# Fitting an antibody to the helices and loop of a DUF3572 protein

One glutamate stands apart in this binding site. It sits in a loop, while the other residues of the site, a mix of acidic, polar and greasy side chains, lie in helices. The target is a DUF3572 family protein from Alphaproteobacteria, and the binder is an antibody Fv.

Target sequence: MDKDRAEIISINCLSFIAADEKYLAGYLNLTGTDIYQLKKNTENPDEMPSILASVLDYLMQNETYLIEFSEVYEVDPTDIQKARRLFPGADLF

Starting design: VH: EVQLVESGGVLVKPGGSLKLSCAASGFTFSDYRMSWVRQTPEKRLEWVATIRRKKDKTYYTDDVKGRFTVSRDNARNNLFLQMSHLRSEDTGIYYCSRNEGSMEIDFWGRGTTLTVSS VL: DIQMTQSPTSLSVSVGETVTITCRISENSYFQLAWYQQKEGKSPQLLVYAASKLADGVPSRFSGSGSGTQYSLKINSLQSEDFGNYYCQHAHVKLSTFGGGTKVEIK

Folding the sequences together gives this model.
């Protein structure tokens, strides 16, 4: 998967999460971020790769959300996993 | 060599009905989400409707809900817009549109002109 | 409802000048913003997608930028073929909204 496709998938995931109050609240709690910091970080190109990585991680952590995203955006769930590998912190802990 | 060719735009009286068609070629039609976008006489662009690759889900701008139905025939590479209860505000050029990744329109058709007037 | 404000409404410029068009959106679009060019008598054509990515075949004198609620299209050293109308679009899977347009014409 090329970097451009991975970025498009990840931006779509960010928009998907941000459009639902429940998904957004869960993401902010998981990442220890607040809505003001998220907005600020999306304005910073240096922070975007980490934001996109964390959005993909959040989505993959919850199978229900992953399936909903994949159906709405007509994306194969395995492509979301492939996209994650192109962003920082892809290795396991 | 992607081509999108719209047809069916004519003069129609208010309250009338009309079906627009779009013939697609030069790409795998069933792999793409498709949209209708109209351009008003004032040159404003207005998204009208989108249909997913699997034709089980459609989305409409509020102004046309209940009046317009978007559909597709993936076997024949056709996109359709069935319109009813037409209003003068529906007047414009209707473009068949191919959507890509972030829902941008990477290819626009030639347009077909609908005029709703007494 | 998403409101989009595109400015300026029109520009009168000479070949070689640099042009900037701005699109303000009422909610954070999270980079789901595209730019289109429409020449007189023609259909619109994609210039920029995902806020900053150039579509295939678009000259490098075009660039998109921005985030959040404000995005810009820049044309460096405008050429004679660049005159026409420009539109921004908030492009979302369930809803799409266009800016009001900017007419770029020769001075």
């Amino acid at each position: 998967m090329d970097k451009d496709r991975a970025e498009i998938i990840s931006i779509n995931c960010l928009s998907f999460i941000a459009a639902d109050e429940k998904y957004l609240a869960g993401y902010l709690n998981l990442t220890g971020t607040d809505i003001y910091q998220l907005k600020k970080n999306t304005e910073n190109p240096d922070e975007m790769p980490s934001i996109l990585a964390s959005v993909l991680d959040y989505l993959m952590q919850n199978e229900t959300y992953l399936i909903e995203f994949s159906e709405v955006y007509e994306v194969d769930p395995t492509d979301i996993q492939k996209a994650r590998r192109l962003f920082p912190g892809a290795d396991l802990f | 060599e992607v081509q999108l060719v719209e047809s069916g735009g004519v003069l129609v009286k208010p309250g009338g009905s009309l079906k627009l068609s779009c013939a697609a070629s030069g790409f795998t039609f069933s792999d793409y989400r498709m949209s209708w976008v109209r351009q008003t006489p004032e040159k404003r662009l207005e998204w009208v409707a989108t249909i997913r690759r699997k034709k089980d889900k459609t989305y409409y701008t509020d102004d046309v809900k209940g009046r317009f139905t978007v559909s597709r025939d993936n076997a024949r590479n056709n996109l359709f817009l069935q319109m009813s209860h037409l209003r003068s505000e529906d007047t414009g050029i209707y473009y068949c549109s191919r959507n890509e990744g972030s829902m941008e329109i990477d290819f626009w058709g030639r347009g077909t002109t609908l005029t709703v007037s007494s | 409802d998403i409101q989009m404000t595109q400015s300026p409404t029109s520009l009168s410029v000479s070949v070689g000048e640099t042009v900037t068009i701005t699109c303000r959106i009422s909610e954070n679009s999270y980079f789901q913003l595209a730019w289109y060019q429409q020449k007189e008598g023609k259909s619109p054509q994609l210039l920029v997608y995902a806020a900053s990515k150039l579509a295939d075949g678009v000259p490098s004198r075009f660039s998109g930028s921005g985030s959040g609620t404000q995005y810009s299209l820049k044309i460096n050293s405008l050429q004679s073929e660049d005159f026409g109308n420009y539109y921004c679009q908030h492009a979302h899977v369930k809803l799409s909204t266009f800016g009001g347009g900017t007419k770029v014409e020769i001075k």

All structures and outcomes here are computed, so they are plausible predictions that no measurement has confirmed.

Binder residues are marked heavy or light and numbered sequentially along each chain. Unmarked residues, like that glutamate, Glu74, belong to the target. Each candidate is built from and compared with the current lead, the best design so far.

## The CDR3 loops and their neighbours

Evaluate heavy M103N with light V93P: better binder, worse binder, or equivalent?

Prediction: Better binder. In CDR-L3, light Pro93 rests against Val72 and Tyr73 as the valine does, while heavy position 103 has no lasting target contact in either form. Light Gln32 gains a hydrogen bond to Tyr73, though contacts with Asp4, Glu43 and Glu74 are lost elsewhere. Proline may stiffen the loop, but the two changes cannot be separated. This candidate becomes the current lead.

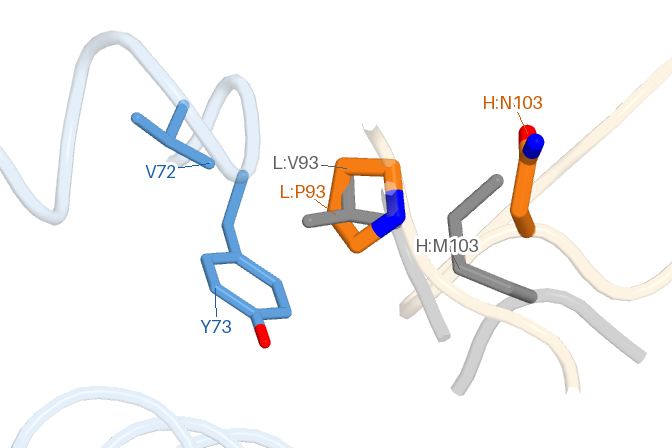
Light V93P and heavy M103N with target Val72 and Tyr73, showing old side chains in gray, new ones in orange and target residues in blue. Here and below, any dashes link polar atoms that lie close in one sampled model; a bond that most other predictions lack is treated as absent in the text.

Are heavy R52V, G101L and S102L with light Y30F likely to harm binding?

Prediction: Yes, likely very harmful. The new CDR-H3 leucines reach Ile8, heavy Val52 stays against Glu74, and light Phe30 trades Ser15 for Thr42. The pose shifts, and heavy Arg33 loses its salt bridge to Glu74. The added greasy contact may come at the cost of the overall fit.

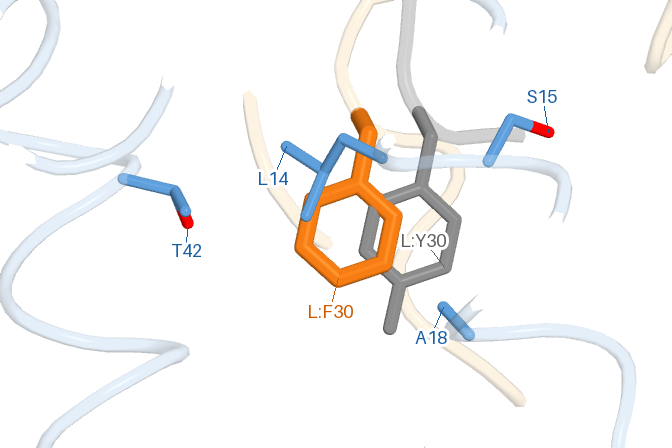
Light Y30F with target Leu14, Ser15, Ala18 and Thr42.

True or false: heavy G101D with light Y30F weakens predicted binding?

Prediction: True, it becomes much weaker. Light Phe30 keeps the tyrosine's contacts with Leu14, Ser15 and Ala18. Heavy Gly101 only grazes Asn12 and Tyr73, whereas the aspartate's backbone hydrogen-bonds to Asn12. These contacts do not explain the drop, though a negative charge may be unwelcome on so acidic a target.

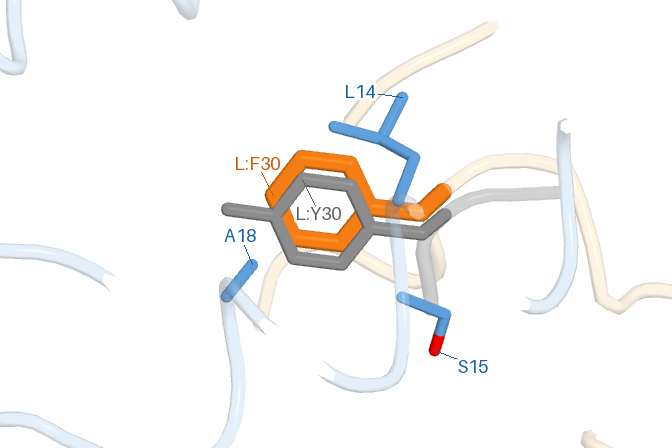
Light Y30F with target Leu14, Ser15 and Ala18.

## Around Glu74

Evaluate heavy R33N and R52K with light Y30R and Q32E: better, worse, or equivalent?

Prediction: A far worse binder. The antibody can no longer be placed reliably, so its new contacts are unknown. The heavy changes replace partners of Glu74, and the light changes put charges where neutral side chains meet the helix around Ser15. Any of them could contribute.

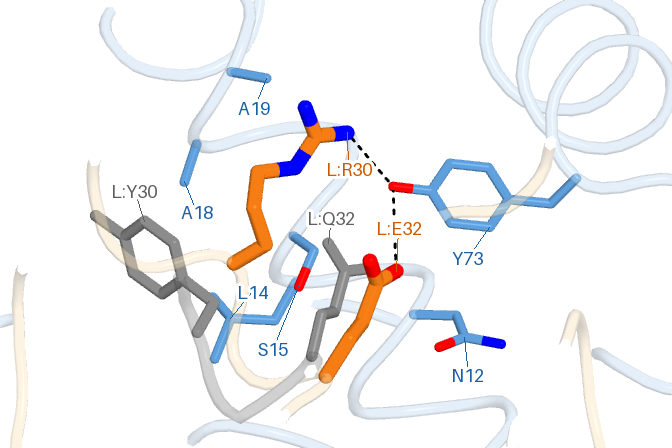
Light Y30R and Q32E with target Asn12, Leu14, Ser15, Ala18 and Tyr73.

Is heavy R33H likely to harm binding?

Prediction: Yes, likely very harmful. In CDR-H1, heavy Arg33 forms a salt bridge with Glu74 and a hydrogen bond to the Tyr73 backbone. Histidine touches and hydrogen-bonds to Glu74, but it is shorter and mostly uncharged. Heavy Arg52 and heavy Arg53 also lose contacts with Glu74, suggesting that the arginine's reach and charge help seat this whole region.

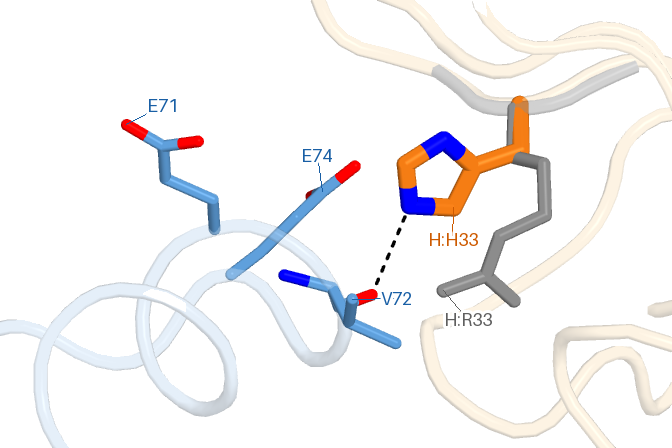
Heavy R33H with target Glu71, Val72 and Glu74, the old binder laid onto the new pose.

True or false: heavy R52L with heavy G101T weakens predicted binding?

Prediction: True, it becomes weaker. Heavy Leu52 lies against Glu74 as the arginine does, and heavy Thr101 only skims residues such as Ile8, Asn12 and Tyr73. Heavy Arg33 gains contacts, but light Gln32 loses its hydrogen bonds to Ser15 and Tyr73. The threonine may be crowding that polar patch.

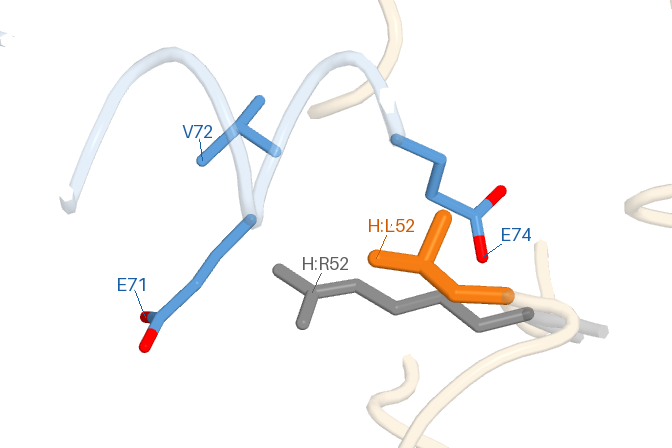
Heavy R52L with target Glu71, Val72 and Glu74.

## The light chain along the N-terminal helix

Evaluate light F31V with light P93A: better, worse, or equivalent?

Prediction: A far worse binder. In CDR-L1, light Phe31 spans Ile11 and Met48, while valine reaches only Ile11. Light Ala93 keeps Tyr73 but lets go of Val72. Both smaller side chains cover less hydrophobic surface, a likely reason for the loss, though their shares are unknown.

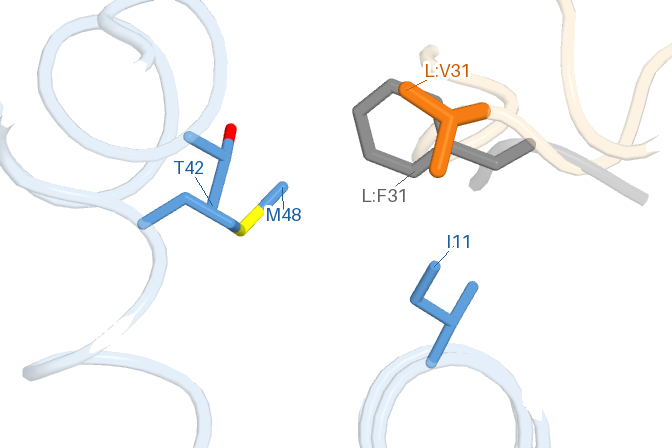
Light F31V with target Ile11, Thr42 and Met48.

Is light K53P likely to harm binding?

Prediction: Yes, likely very harmful. Light Lys53, in CDR-L2, forms salt bridges with Asp4 and Glu7 at the start of the helix. Proline makes no lasting contact, and the rest of the interface is unchanged. Leaving those acids without a partner probably accounts for the result.

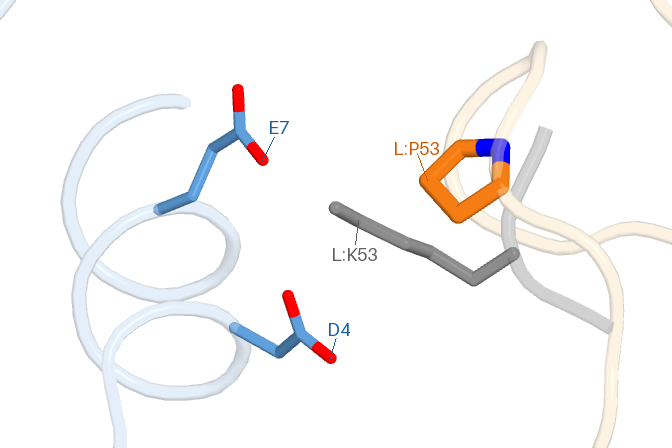
Light K53P with target Asp4 and Glu7.

True or false: light Q32G weakens predicted binding?

Prediction: True, it becomes much weaker. The amide of light Gln32 can both donate and accept hydrogen bonds, and here it links Asn12, Ser15 and Tyr73. Glycine has no side chain to offer, so this bridge between target helices disappears, apparently with nothing to compensate.

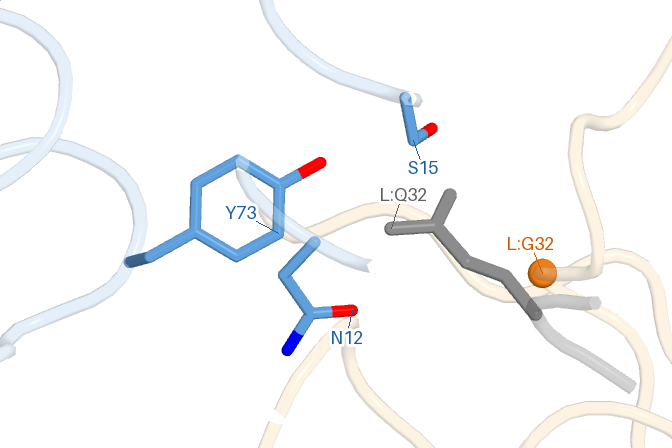
Light Q32G with target Asn12, Ser15 and Tyr73.

## Around Ile8 and Asn12

Evaluate heavy G101L with light N28R, Y49D and P93G: better, worse, or equivalent?

Prediction: A far worse binder. No dependable arrangement of the complex emerges. In the current lead, light Asn28 only brushes Lys39, light Tyr49 covers Ile8, and light Pro93 meets Val72 and Tyr73. An acid facing Ile8, a looser CDR-L3 and a bulkier CDR-H3 are all possible causes.

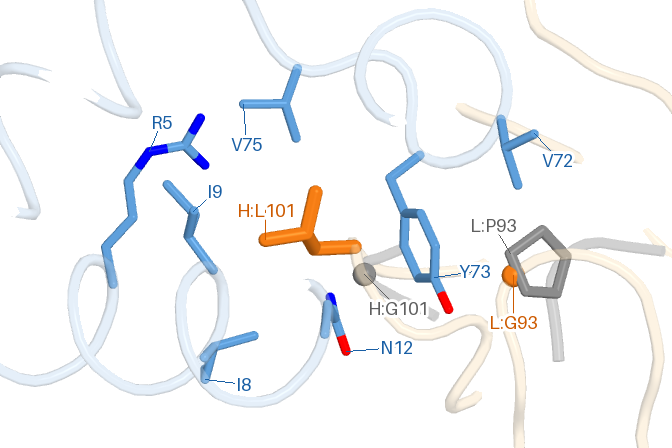
Heavy G101L and light P93G with target residues including Ile8, Asn12, Val72 and Tyr73.

Is heavy G101V alone likely to harm binding?

Prediction: Yes, likely very harmful. Valine makes only glancing contact with Ile8, Asn12 and Tyr73, much like glycine, so the contacts offer little explanation. Every candidate replacing this glycine fares worse, however, and this one isolates the position. CDR-H3 may need glycine's small size or its backbone freedom.

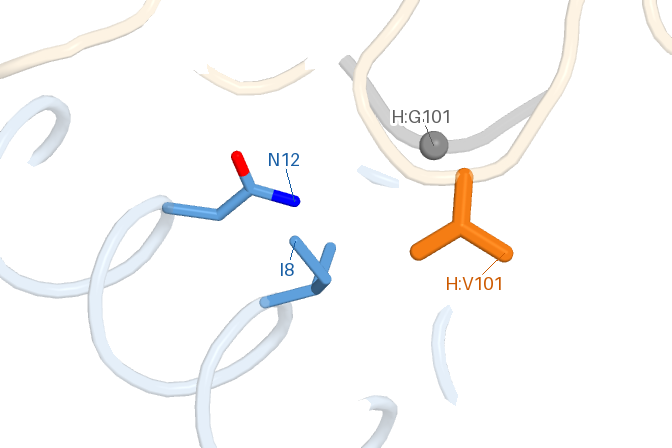
Heavy G101V with target Ile8 and Asn12.

True or false: heavy R52N and K57R with light Y49F and K53Y weaken predicted binding?

Prediction: False, it becomes stronger. In CDR-H2, heavy Arg57 forms salt bridges with Glu68 and Glu71, where the lysine has no stable partner. Light Tyr53 gives up its predecessor's salt bridges, but lies against Asp4 and Ile8 and hydrogen-bonds to Glu7. Heavy Asn52 and light Phe49 preserve the contacts with Glu74 and Ile8, respectively.

A ring tipped with a hydroxyl plausibly suits a patch that is both greasy and acidic, although no single change can take the credit. All four carry forward into the current lead.

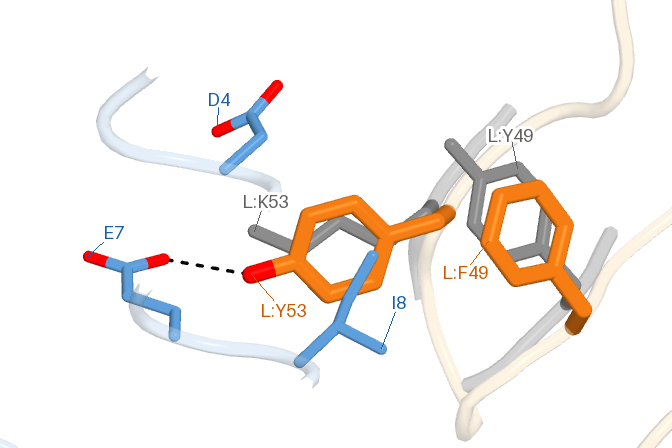
Light K53Y and Y49F with target Asp4, Glu7 and Ile8.

Evaluate heavy R57S with light Q32W, A50S and P93Y: better, worse, or equivalent?

Prediction: A far worse binder. Its position on the target is too uncertain to read contacts from. Heavy Ser57 cannot form the arginine's salt bridges, and light Ser50 replaces an alanine that just grazes Ile8. Large rings at light positions 32 and 93 may fit poorly against Ser15 and Tyr73.

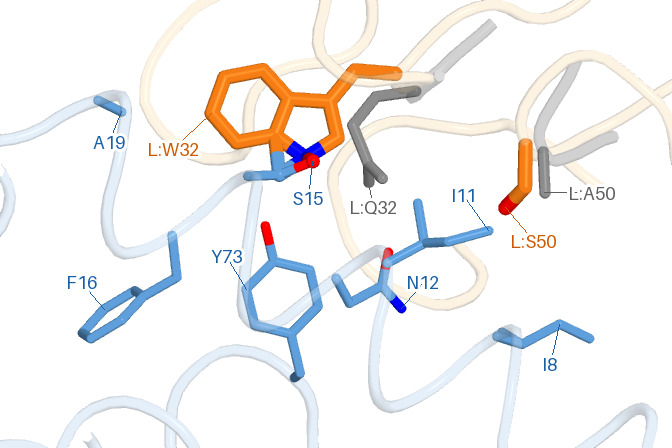
Light Q32W and A50S with target residues including Ile8, Asn12, Ser15 and Tyr73.

## The centre and edges of the interface

Is light A91T likely to harm binding?

Prediction: No, likely beneficial. Neither alanine nor threonine at this CDR-L3 position makes a persistent target contact, and the only difference elsewhere is that heavy Arg57 loses its salt bridge to Glu68. The contacts leave the gain unexplained; threonine might support the loop from within the antibody. This candidate becomes the current lead.

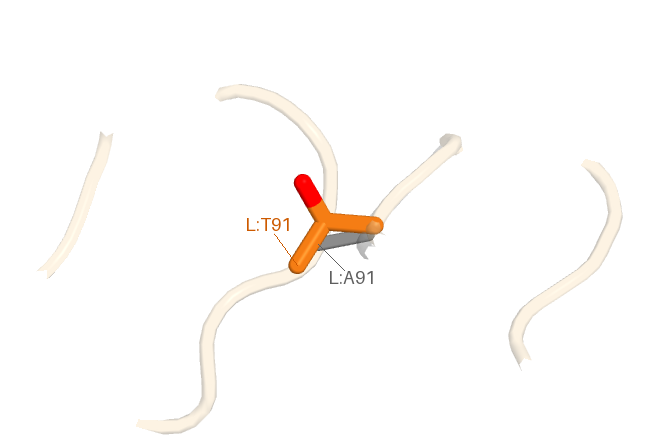
Light A91T, with no target residue close enough to be drawn.

True or false: light F49N weakens predicted binding?

Prediction: False; it hardly shifts. This framework position goes from covering Ile8 to merely brushing it. Light Tyr53 picks up contact with Glu7 and Ile11, and heavy Ser102 hydrogen-bonds to Asn12, while heavy Arg33 loses its bond to the Tyr73 backbone. Gains and losses may cancel, and the current lead keeps its phenylalanine.

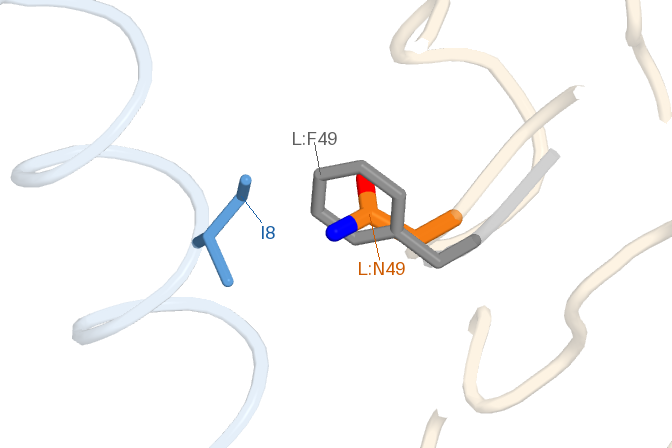
Light F49N with target Ile8.

Evaluate heavy R53Y and S102Y with light Y30V and Q32N: better, worse, or equivalent?

Prediction: A far worse binder. The modelled complex has no trustworthy geometry. The changes remove heavy Arg53's charge beside Glu74, add bulk where heavy Ser102 meets Tyr73, and shorten the light-chain residues that line the helix from Asn12 to Ala18. Which matters most is unclear.

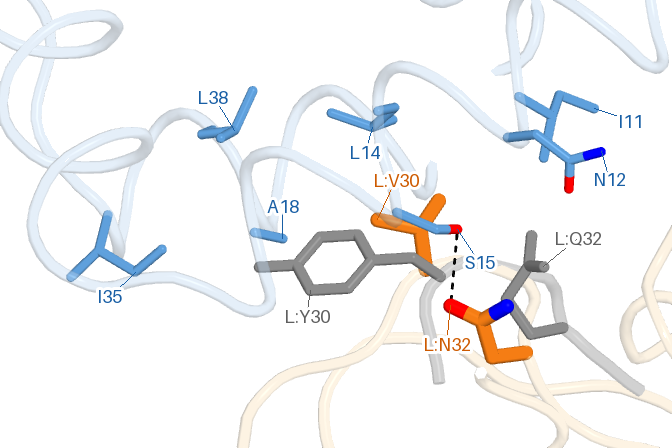
Light Y30V and Q32N with target residues including Asn12, Leu14, Ser15 and Ala18.

Is heavy R57V likely to harm binding?

Prediction: No, likely neutral. Valine gives up the salt bridge to Glu71 and finds no replacement. That ion pair seems to contribute little, as is common when water can solvate both charges. The current lead retains heavy Arg57.

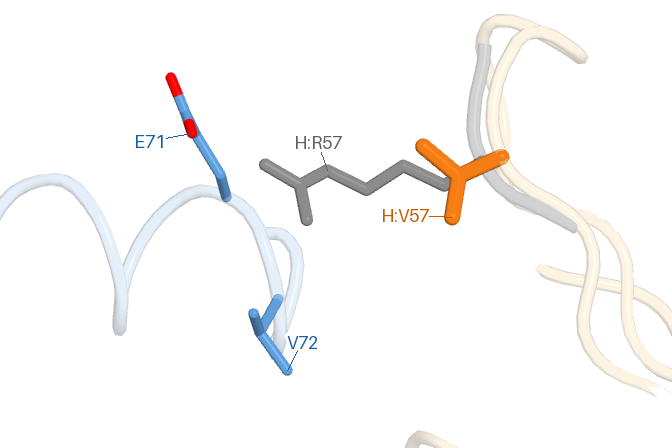
Heavy R57V with target Glu71 and Val72.

True or false: light F49S with light P93Y weakens predicted binding?

Prediction: True, it becomes weaker. Light Ser49 loses hold of Ile8. Light Tyr93 still meets Val72 and Tyr73, but neighbouring light Lys94 comes away from Val72, and heavy Arg33 moves its hydrogen bond from the backbone of Tyr73 to that of Val72. Since asparagine is tolerated at light position 49, suspicion leans toward the tyrosine, though neither change is tested alone.

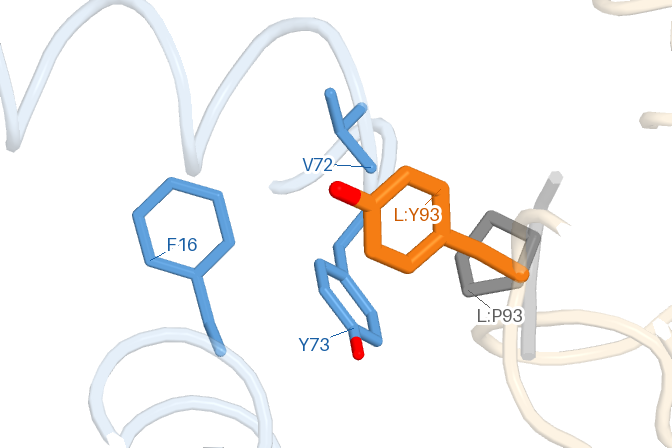
Light P93Y with target Phe16, Val72 and Tyr73.

## What this target wants from a binder

The best design overall is the candidate that adds light A91T. It also carries heavy R52N, K57R and M103N and light Y49F, K53Y and V93P. It is predicted to bind far better than the start, with a confidently modelled interface.

Final design: VH: EVQLVESGGVLVKPGGSLKLSCAASGFTFSDYRMSWVRQTPEKRLEWVATINRKKDRTYYTDDVKGRFTVSRDNARNNLFLQMSHLRSEDTGIYYCSRNEGSNEIDFWGRGTTLTVSS VL: DIQMTQSPTSLSVSVGETVTITCRISENSYFQLAWYQQKEGKSPQLLVFAASYLADGVPSRFSGSGSGTQYSLKINSLQSEDFGNYYCQHTHPKLSTFGGGTKVEIK

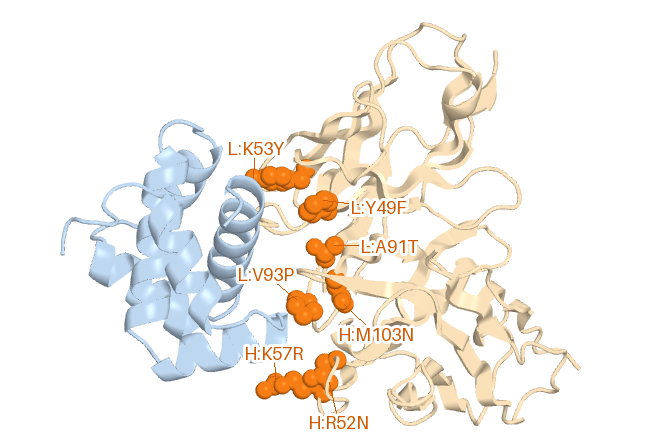
The whole final complex, with the target in pale blue, the binder in pale orange and side chains that differ from the start as orange spheres.

At Glu74, the predictions favor long, positive side chains. Heavy Arg33 has the clearest support, while heavy Arg53 shares the glutamate but is never changed alone.

Along the N-terminal helix, they favor glutamine at light 32 for hydrogen bonding to Asn12, and a side chain at light 53 that reaches Asp4 and Glu7, as tyrosine and lysine do. Light Tyr30 and light Phe31 cover the adjoining hydrophobic surface, and compact light Pro93 fits against Val72 and Tyr73, though the evidence for these three comes from combined changes. The predictions also favor glycine at heavy 101 and threonine at light 91, despite little or no target contact.

There is some freedom at heavy 57, which tolerates valine, and light 49, which tolerates asparagine. The changes to avoid, by these predictions, are adding a side chain at heavy 101, removing the charge at heavy 33, and stripping light 32 or light 53 of its polar reach.